Changing a Minibinder Against YgiN, One Trial at a Time

The target is the putative quinol monooxygenase YgiN, from bacteria; the stretch used may be one domain of it.

Target sequence: MIHVIATIRLQPGTRARFLEEFHGIVPDVHAEAGCIEYGPAVDLATDISAQPEVDENAVMVIEKWESLEHLKQHLQAPHMLTYRERVKDLVIETRVQILEPA

Starting binder sequence: GILAILRFIARILQQQLRILRRRVQRLQNIDRRLAREIKARGDGGSGRLRRRRERVQRQIQELYRIINALQNFLWDTDIAIIRAEQAENQ

Here is the predicted structure of the unmutated complex.
Amino acid sequence: MIHVIATIRLQPGTRARFLEEFHGIVPDVHAEAGCIEYGPAVDLATDISAQPEVDENAVMVIEKWESLEHLKQHLQAPHMLTYRERVKDLVIETRVQILEPA
Amino acid sequence: GILAILRFIARILQQQLRILRRRVQRLQNIDRRLAREIKARGDGGSGRLRRRRERVQRQIQELYRIINALQNFLWDTDIAIIRAEQAENQ
């Protein structure tokens, strides 16, 4: 079992459009073999001082997969390839962390 | 072999992305410092600082265009590596 955190920075003003495209593939990802968790999250504004400033142009994808091999199949799934093309002009940067439980 | 070439390309792309991201970080630090200085001076005395900040922001935008292109190339390279590994295990 592995965790994946993808942090996506977006062109200003495009987050709602990005999330619309993203939600379109979520059911397909949930149906993939080895998908345990997969969903987008955005900063929640709070009064907790340790929280960094909210980034209105960021989306974090929080994922859990049964194995690295399942994640590798996910990366080449047709719905992921189509989604990447649809959103590539909205995305400024993506950073990915692939983590194991400690 | 093809896997060795693909892995070499991925390593080069990762190295270039690391360099570019560090440069963006430095420019973002400058941008934040300029924003604070502009706020401290008020609107009437900050025209030169605003023009400098605009130049920094344009540099950041250009670097992100390059980063995005390299990131997409790295994703395609990773997919090619995965496919090549699967073909070897067949």

All the structures and contacts below are computer models, and whether each change helped or hurt binding was likewise computed, not tested by measurement.

1. Trial 1 made three changes to the starting binder: Arg21Thr/Asn68Ser/Asp76Ser. The set was predicted to be strongly harmful. Arg21, on the binder's first helix, had formed a salt bridge with the target's Glu93, hydrogen-bonded to the backbone of its Thr94 and packed against its Arg95, despite the like charge there. On the second helix, Asp76 had paired with the target's Arg84, while Asn68 made only slight contact. The variant's own contacts could not be read with any confidence. Threonine and serine carry no charge, so losing two salt bridges at once is a likely reason, though the changes were not separated. The starting design remained the best design so far.

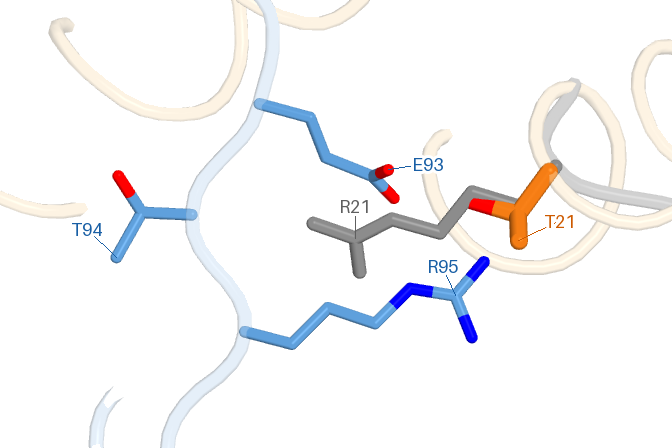
Arg21Thr, laid onto the earlier design's pose, with the target's Glu93, Thr94 and Arg95 (old side chain gray, new one orange, target residues blue). Here and below, any dashes link polar atoms that lie close in one sampled model; the description keeps to bonds found in a majority of the models.

2. Trial 2 went back to the starting design and made the changes Arg21Leu/Arg83Lys. Together they were predicted to be harmful, though less severely than the first set. Arg21 had the same contacts as before, and Arg83, late in the second helix, had hydrogen-bonded to the target's Gln76. No reliable arrangement emerged for either new side chain. Leucine cannot pair with Glu93, which may have contributed, whereas lysine keeps the positive charge at position 83. Neither change was kept.

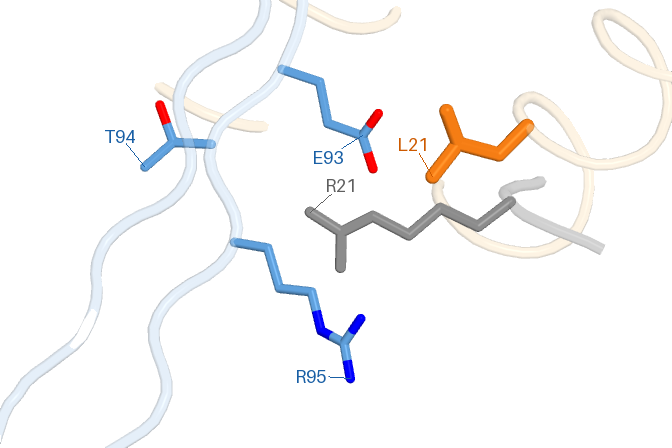
Arg21Leu beside the target's Glu93, Thr94 and Arg95.

3. Trial 3 combined Gln25Asn/Gln71Asn/Asn72Asp. This set was predicted to be strongly helpful, and all three changes were carried forward. Gln25 had no steady contact with the target; Asn25 hydrogen-bonded to its Arg9. Gln71 had made only slight contact with Thr94, whereas the side chain of Asn71 hydrogen-bonded to the backbone of Val91 and Ile92. Position 72 gave something up: its backbone hydrogen bond to Arg84 disappeared, and Asp72 sat near the like-charged Glu85 of the target. The whole binder also shifted, so that Arg21 reached Ile92 and Tyr64 packed on Gln11 but lost its hydrogen bond to Arg9. The new polar contacts of the two asparagines probably helped, but no single change can be credited.

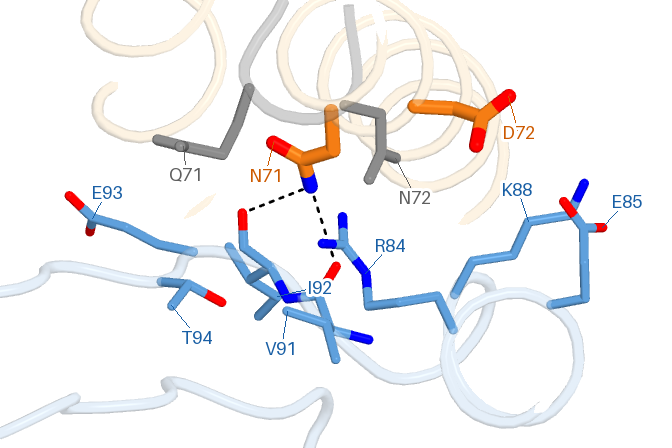
Gln71Asn and Asn72Asp, with the target's Arg84, Glu85, Lys88, Val91, Ile92, Glu93 and Thr94.

4. Trial 4 tested Asn25Ser/Tyr64Lys on the improved design. The pair was predicted to be strongly harmful. Asn25 had been hydrogen-bonded to the target's Arg9, and Tyr64, on the second helix, had packed against its Gln11 and Ile92. Afterwards the model gave no dependable contacts. Lysine replaces an aromatic ring with a positive charge, a poor exchange beside the greasy Ile92, and this may be part of the cause. Both changes were dropped.

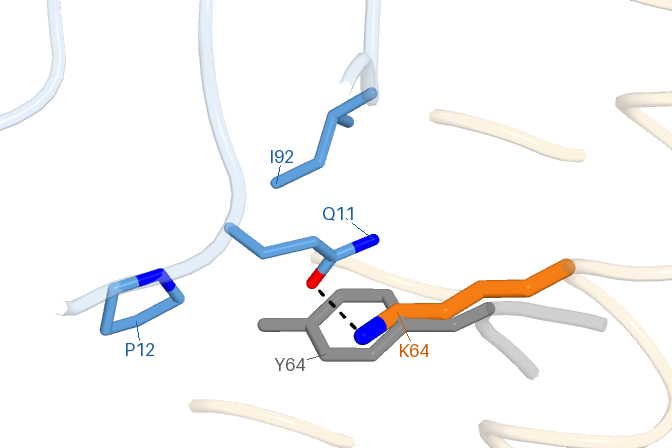
Tyr64Lys near the target's Gln11, Pro12 and Ile92.

5. Trial 5 paired Tyr64His/Ile79Val. It was predicted to be strongly harmful. Tyr64 had packed on the target's Gln11 and Ile92, and Ile79, further along the same helix, on its Leu75 and Gln76. The variant's placement was too uncertain to show what replaced these contacts. Histidine is still aromatic and valine still hydrophobic, so the contacts do not really explain so large a loss. The best design so far kept Tyr64 and Ile79.

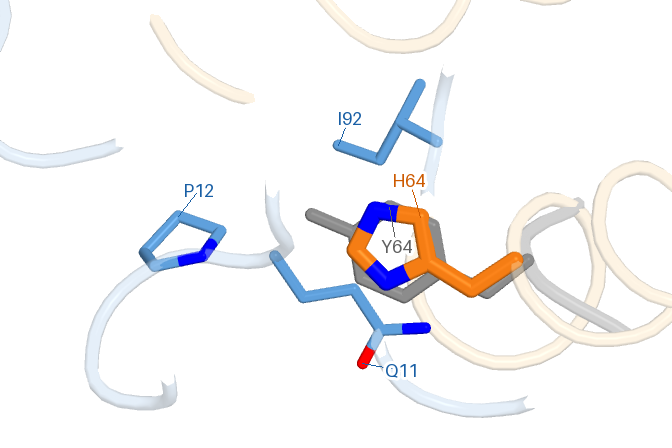
Tyr64His, laid onto the earlier design's pose, with the target's Gln11, Pro12 and Ile92.

6. Trial 6 made the changes Ile79Thr/Gln86Asn, and the result was predicted to be strongly harmful. Ile79 had been packed on the target's Leu75 and Gln76. Gln86, near the end of the second helix, had only light contact with Glu69, Lys72 and Gln76. No trustworthy contacts could be assigned afterwards. Threonine is smaller and more polar than isoleucine, so weaker packing on Leu75 is a plausible reason, but the effect of Gln86Asn was not isolated. Neither change went forward.

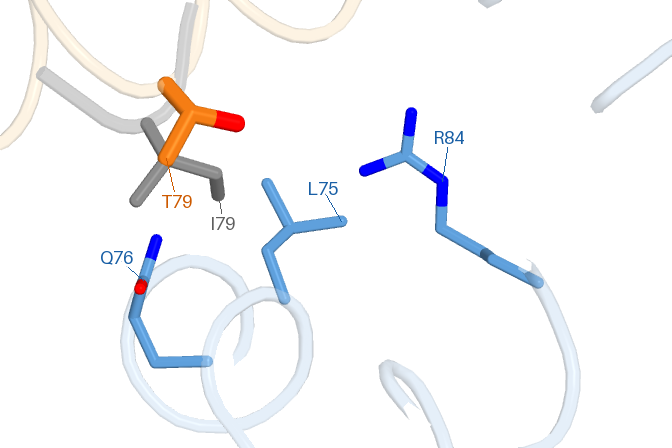
Ile79Thr near the target's Leu75, Gln76 and Arg84.

7. Trial 7 changed two neighbors on the second helix, Ile67Tyr/Asn68Glu. The outcome was predicted to be strongly harmful. Ile67 had packed on the target's Ile92, while the side chain of Asn68 had hydrogen-bonded to the backbone of Asp89 and packed against that residue. The modelled variant did not settle into a clear set of contacts. Glutamate would bring a negative charge close to the negative Asp89, and that repulsion may have counted against the pair. Ile67 and Asn68 were retained.

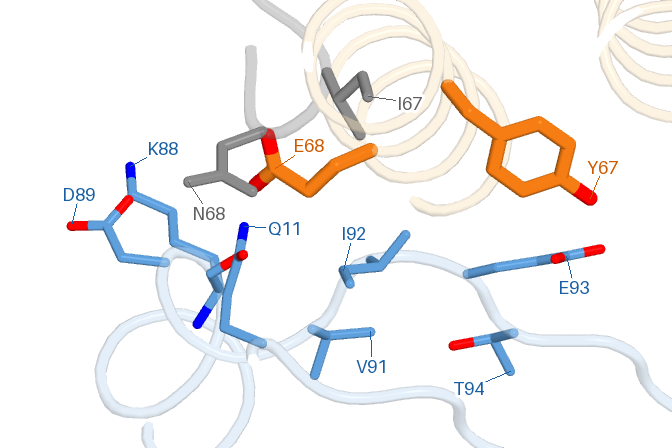
Ile67Tyr and Asn68Glu, with the target's Gln11, Lys88, Asp89, Val91, Ile92, Glu93 and Thr94.

8. Trial 8 made three changes toward the end of the second helix: Ile79Tyr/Ile82Gln/Glu85Met. They were predicted to be strongly harmful together. Before the changes, Ile79 packed on the target's Leu75 and Gln76, Ile82 packed on its Lys72, and the binder's Glu85 formed a salt bridge with that same lysine. What the new side chains touched remained unclear. Methionine has no charge with which to pair with Lys72, a likely part of the loss, though the three effects cannot be divided. The best design so far was unchanged.

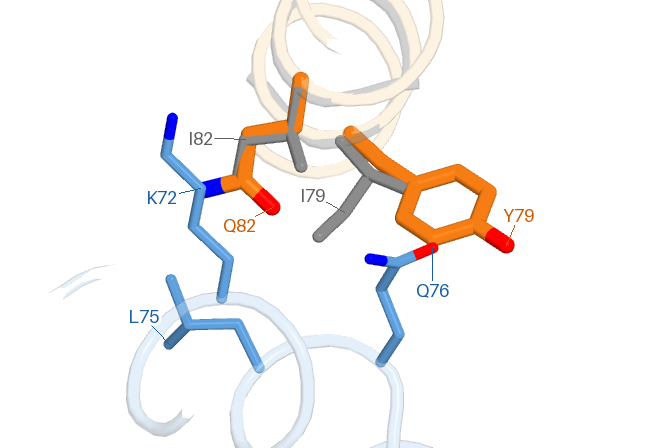
Ile79Tyr and Ile82Gln, laid onto the earlier design's pose, with the target's Lys72, Leu75 and Gln76.

9. Trial 9 returned to the first helix with Arg21Ser/Asn25Thr. This combination was predicted to be strongly harmful. Arg21 had been paired with the target's Glu93, packed on Ile92 and Glu93, and hydrogen-bonded to the backbone of Ile92; Asn25 had hydrogen-bonded to Arg9. None of these contacts could be confirmed in the variant. Serine is short and uncharged and cannot replace the salt bridge, which may have mattered, but the share due to Asn25Thr is unknown. Both original residues stayed.

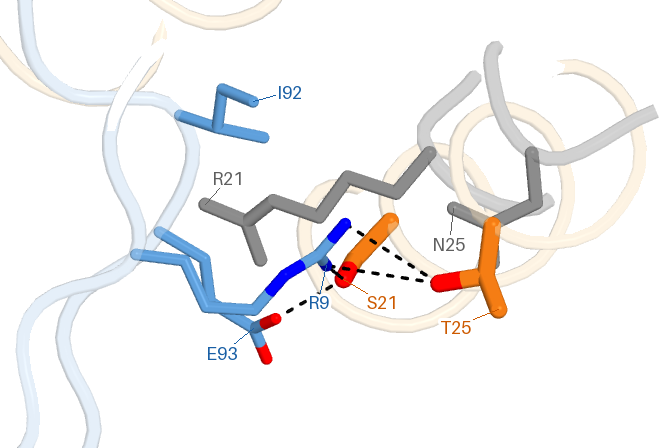
Arg21Ser and Asn25Thr, with the target's Arg9, Ile92 and Glu93.

10. Trial 10 joined a change on each helix, Gln28Met/Ile82Val. It was predicted to be strongly harmful. Gln28 had only brushed the target's Arg9 and Pro12, and Ile82 had packed on Lys72. The model offered no firm contacts for their replacements. Valine is only slightly smaller than isoleucine, and Gln28 had little contact to lose, so the interface does not account for the size of the drop. The two changes were set aside.

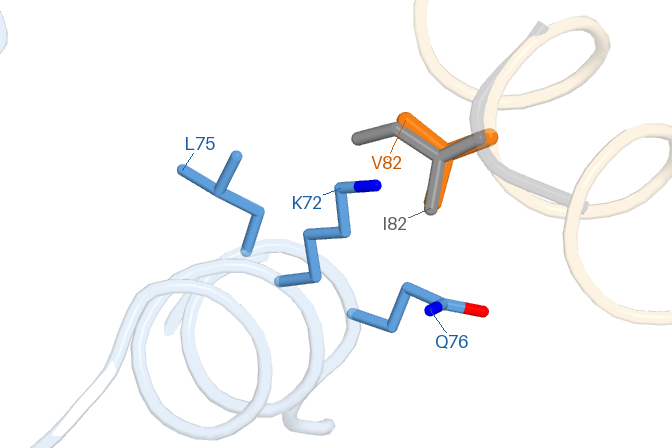
Ile82Val near the target's Lys72, Leu75 and Gln76.

11. Trial 11 made the changes Glu37Gln/Tyr64Trp/Trp75Gln. They were predicted to be strongly harmful as a set. Glu37 had no steady contact with the target. Tyr64 had packed on its Gln11 and Ile92, and Trp75, midway along the second helix, on its Leu81 and Arg84. The variant's interface could not be modelled reliably. Glutamine lacks the broad aromatic surface of tryptophan, so lost packing at position 75 is a reasonable suspicion, not an isolated effect. All three changes were rejected.

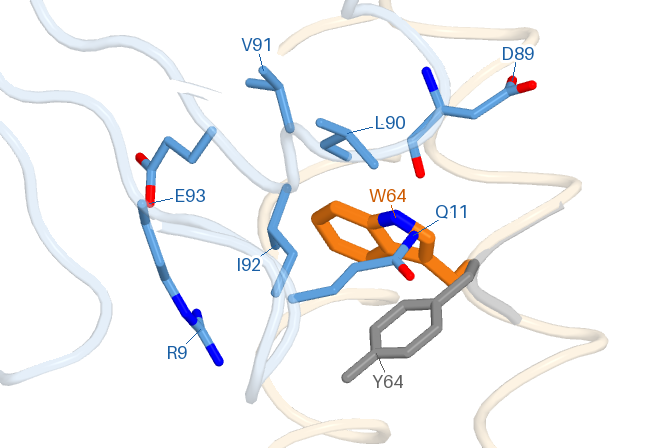
Tyr64Trp, laid onto the earlier design's pose, with the target's Arg9, Gln11, Asp89, Leu90, Val91, Ile92 and Glu93.

12. Trial 12 placed a methionine on each helix, Leu17Met/Ile67Met. The pair was predicted to be helpful and was carried forward. Leu17 had no steady contact, but Met17 packed on the target's Glu93. Ile67 had packed on Ile92 alone; Met67 covered both Ile92 and Glu93. Asn68 gained a hydrogen bond to the backbone of Lys88. In return, Arg21 let go of Ile92 and packed on the like-charged Arg95, and Tyr64 no longer packed on Gln11. Methionine's longer, unbranched side chain probably allowed the wider packing, though the two changes were not tested apart.

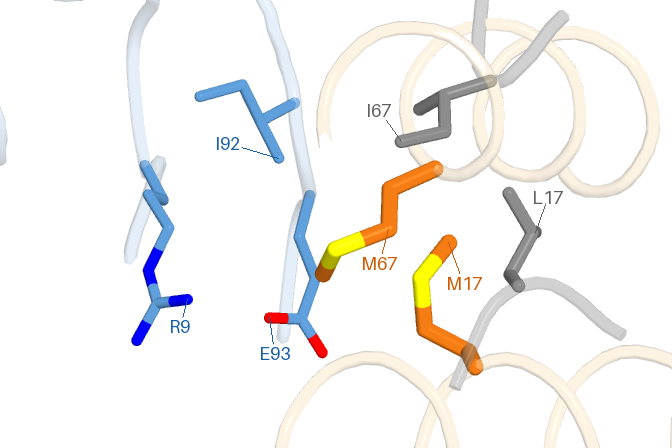
Leu17Met and Ile67Met, with the target's Arg9, Ile92 and Glu93.

13. Trial 13 tried Tyr64His again, this time with Asp78Val on the methionine-bearing design. The pair was predicted to be helpful, and both changes were kept. Tyr64 had packed on the target's Pro12 and Ile92; His64 kept only Ile92. Position 78 had no steady contact before or after. The larger gain appeared at Trp75, which now packed on Leu75 and Thr94 and hydrogen-bonded to the backbone of Thr94, while Arg21 lost its packing on Glu93. The better-placed tryptophan may explain the improvement, but which change brought it about is unresolved. The same histidine had been part of a harmful pair in trial 5, so its effect seems to depend on the surrounding design.

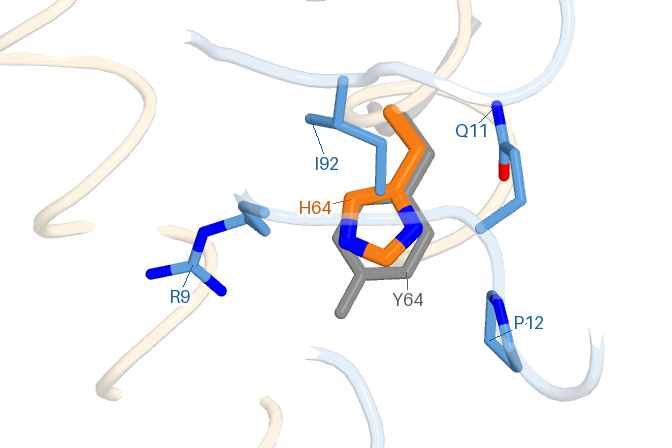
Tyr64His near the target's Arg9, Gln11, Pro12 and Ile92.

14. Trial 14 made the changes Arg32Lys/Asn68Ser/Ile79Val. Together they were predicted to be harmless, with no clear gain or loss. Lys32, on the first helix, kept the salt bridge with the target's Glu53, as expected from its equal charge. Ser68 hydrogen-bonded to Gln11 and to the backbone of Val91, where Asn68 had used the backbones of Lys88 and Val91. Val79 made the same light contacts as Ile79. Elsewhere, Asn25 lost its hydrogen bond to Arg9 and Met67 its packing on Glu93, while Asp72 gained packing on Lys88. With no improvement, the changes were not carried forward.

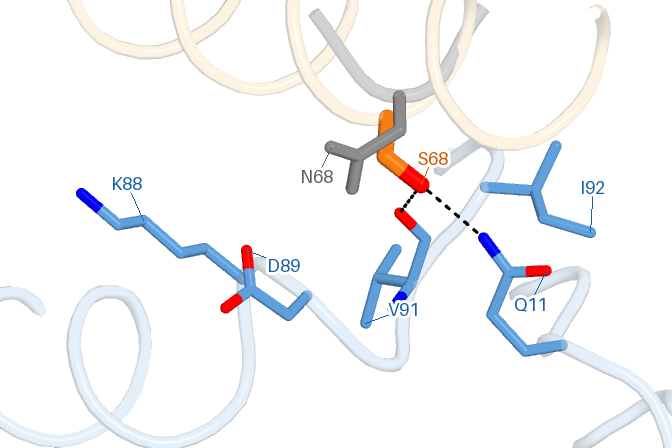
Asn68Ser, with the target's Gln11, Lys88, Asp89, Val91 and Ile92.

15. Trial 15 combined Arg21Ala/Ile79Val, and it too was predicted to be harmless. Arg21 had paired with the target's Glu93 and packed on Arg95; Ala21 had only slight contact with Glu93. Val79 again matched the light contacts of Ile79, and Ile82 lost its packing on Gln76. Alanine removes the unfavorable closeness to the like-charged Arg95 as well as the salt bridge, so the two effects may roughly cancel. The best design so far kept Arg21 and Ile79.

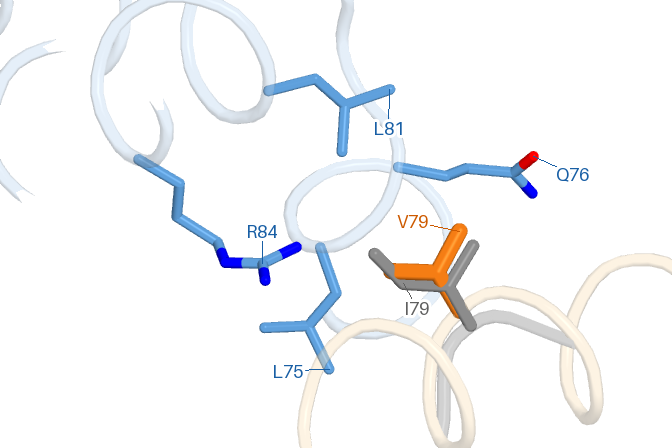
Ile79Val near the target's Leu75, Gln76, Leu81 and Arg84.

16. Trial 16 made the changes Gln28Leu/Ile82Ala. The pair was predicted to be strongly harmful. Gln28 had touched the target's Arg9 only lightly, but Ile82 had packed on Lys72, Leu75 and Gln76. The variant's contacts could not be placed with confidence. Alanine is much smaller than isoleucine, so lost packing at position 82 is a likely contributor, with the part played by Gln28Leu left open. Neither change was adopted.

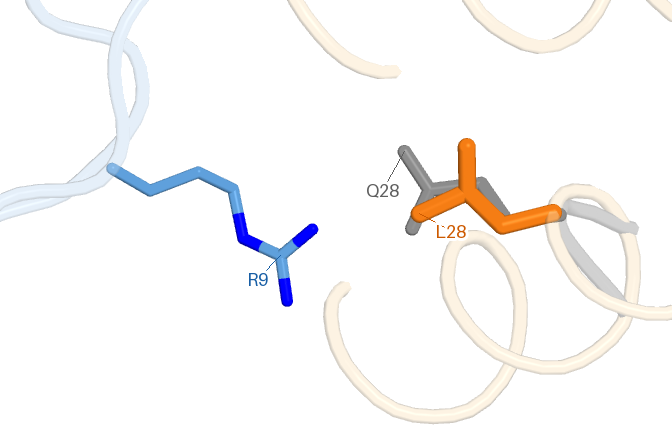
Gln28Leu, laid onto the earlier design's pose, with the target's Arg9.

The overall best was therefore the design from trial 13. It carries Leu17Met, Gln25Asn, Tyr64His, Ile67Met, Gln71Asn, Asn72Asp and Asp78Val, and is predicted to bind far better than the starting binder.

Final binder sequence: GILAILRFIARILQQQMRILRRRVNRLQNIDRRLAREIKARGDGGSGRLRRRRERVQRQIQELHRIMNALNDFLWDTVIAIIRAEQAENQ

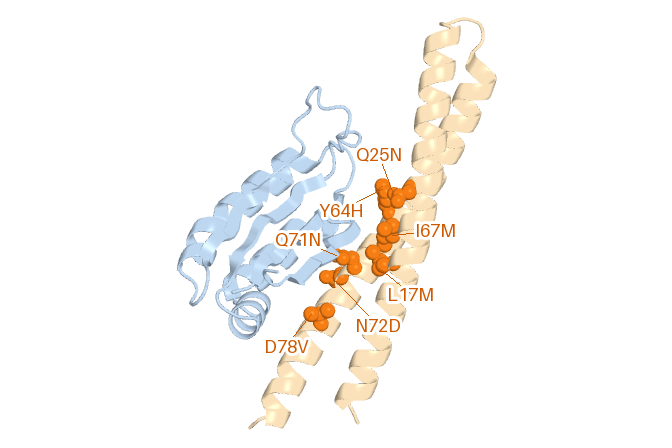
The whole final complex, with the target in pale blue, the binder in pale orange and the side chains that differ from the start as orange spheres.

What this target wants from a binder

The predictions favor two linked patches. Around the target's Ile92, Glu93 and Thr94, they favor methionine at 17 and 67 for packing, and asparagine at 25, 68 and 71 for hydrogen bonds. Serine at 68 was harmless in the later design, but glutamate there belonged to a harmful pair. Position 64 sits against Ile92 and suited histidine in the final setting; lysine and tryptophan appeared only in harmful sets. Arginine at 21 can pair with Glu93, yet alanine was tolerated late on, so that salt bridge looks useful but not essential.

Around Lys72, Leu75 and Arg84, the predictions favor tryptophan at 75, isoleucine at 82, and acidic residues at 72, 76 and 85 facing the target's basic side chains. Valine, alanine and glutamine at 82 all came in harmful sets. Position 79 accepted valine in the later design, while threonine and tyrosine were part of harmful sets. A basic residue at 32 suits Glu53.

It seems best to avoid trading these charges for neutral side chains, shrinking the packing residues, or placing hydrophobic residues at 28, although both tests there also altered position 82. Most changes were tested in groups, and Tyr64His and Ile79Val fared differently as the design around them changed. These preferences are therefore best retested one at a time, in the design where they will be used.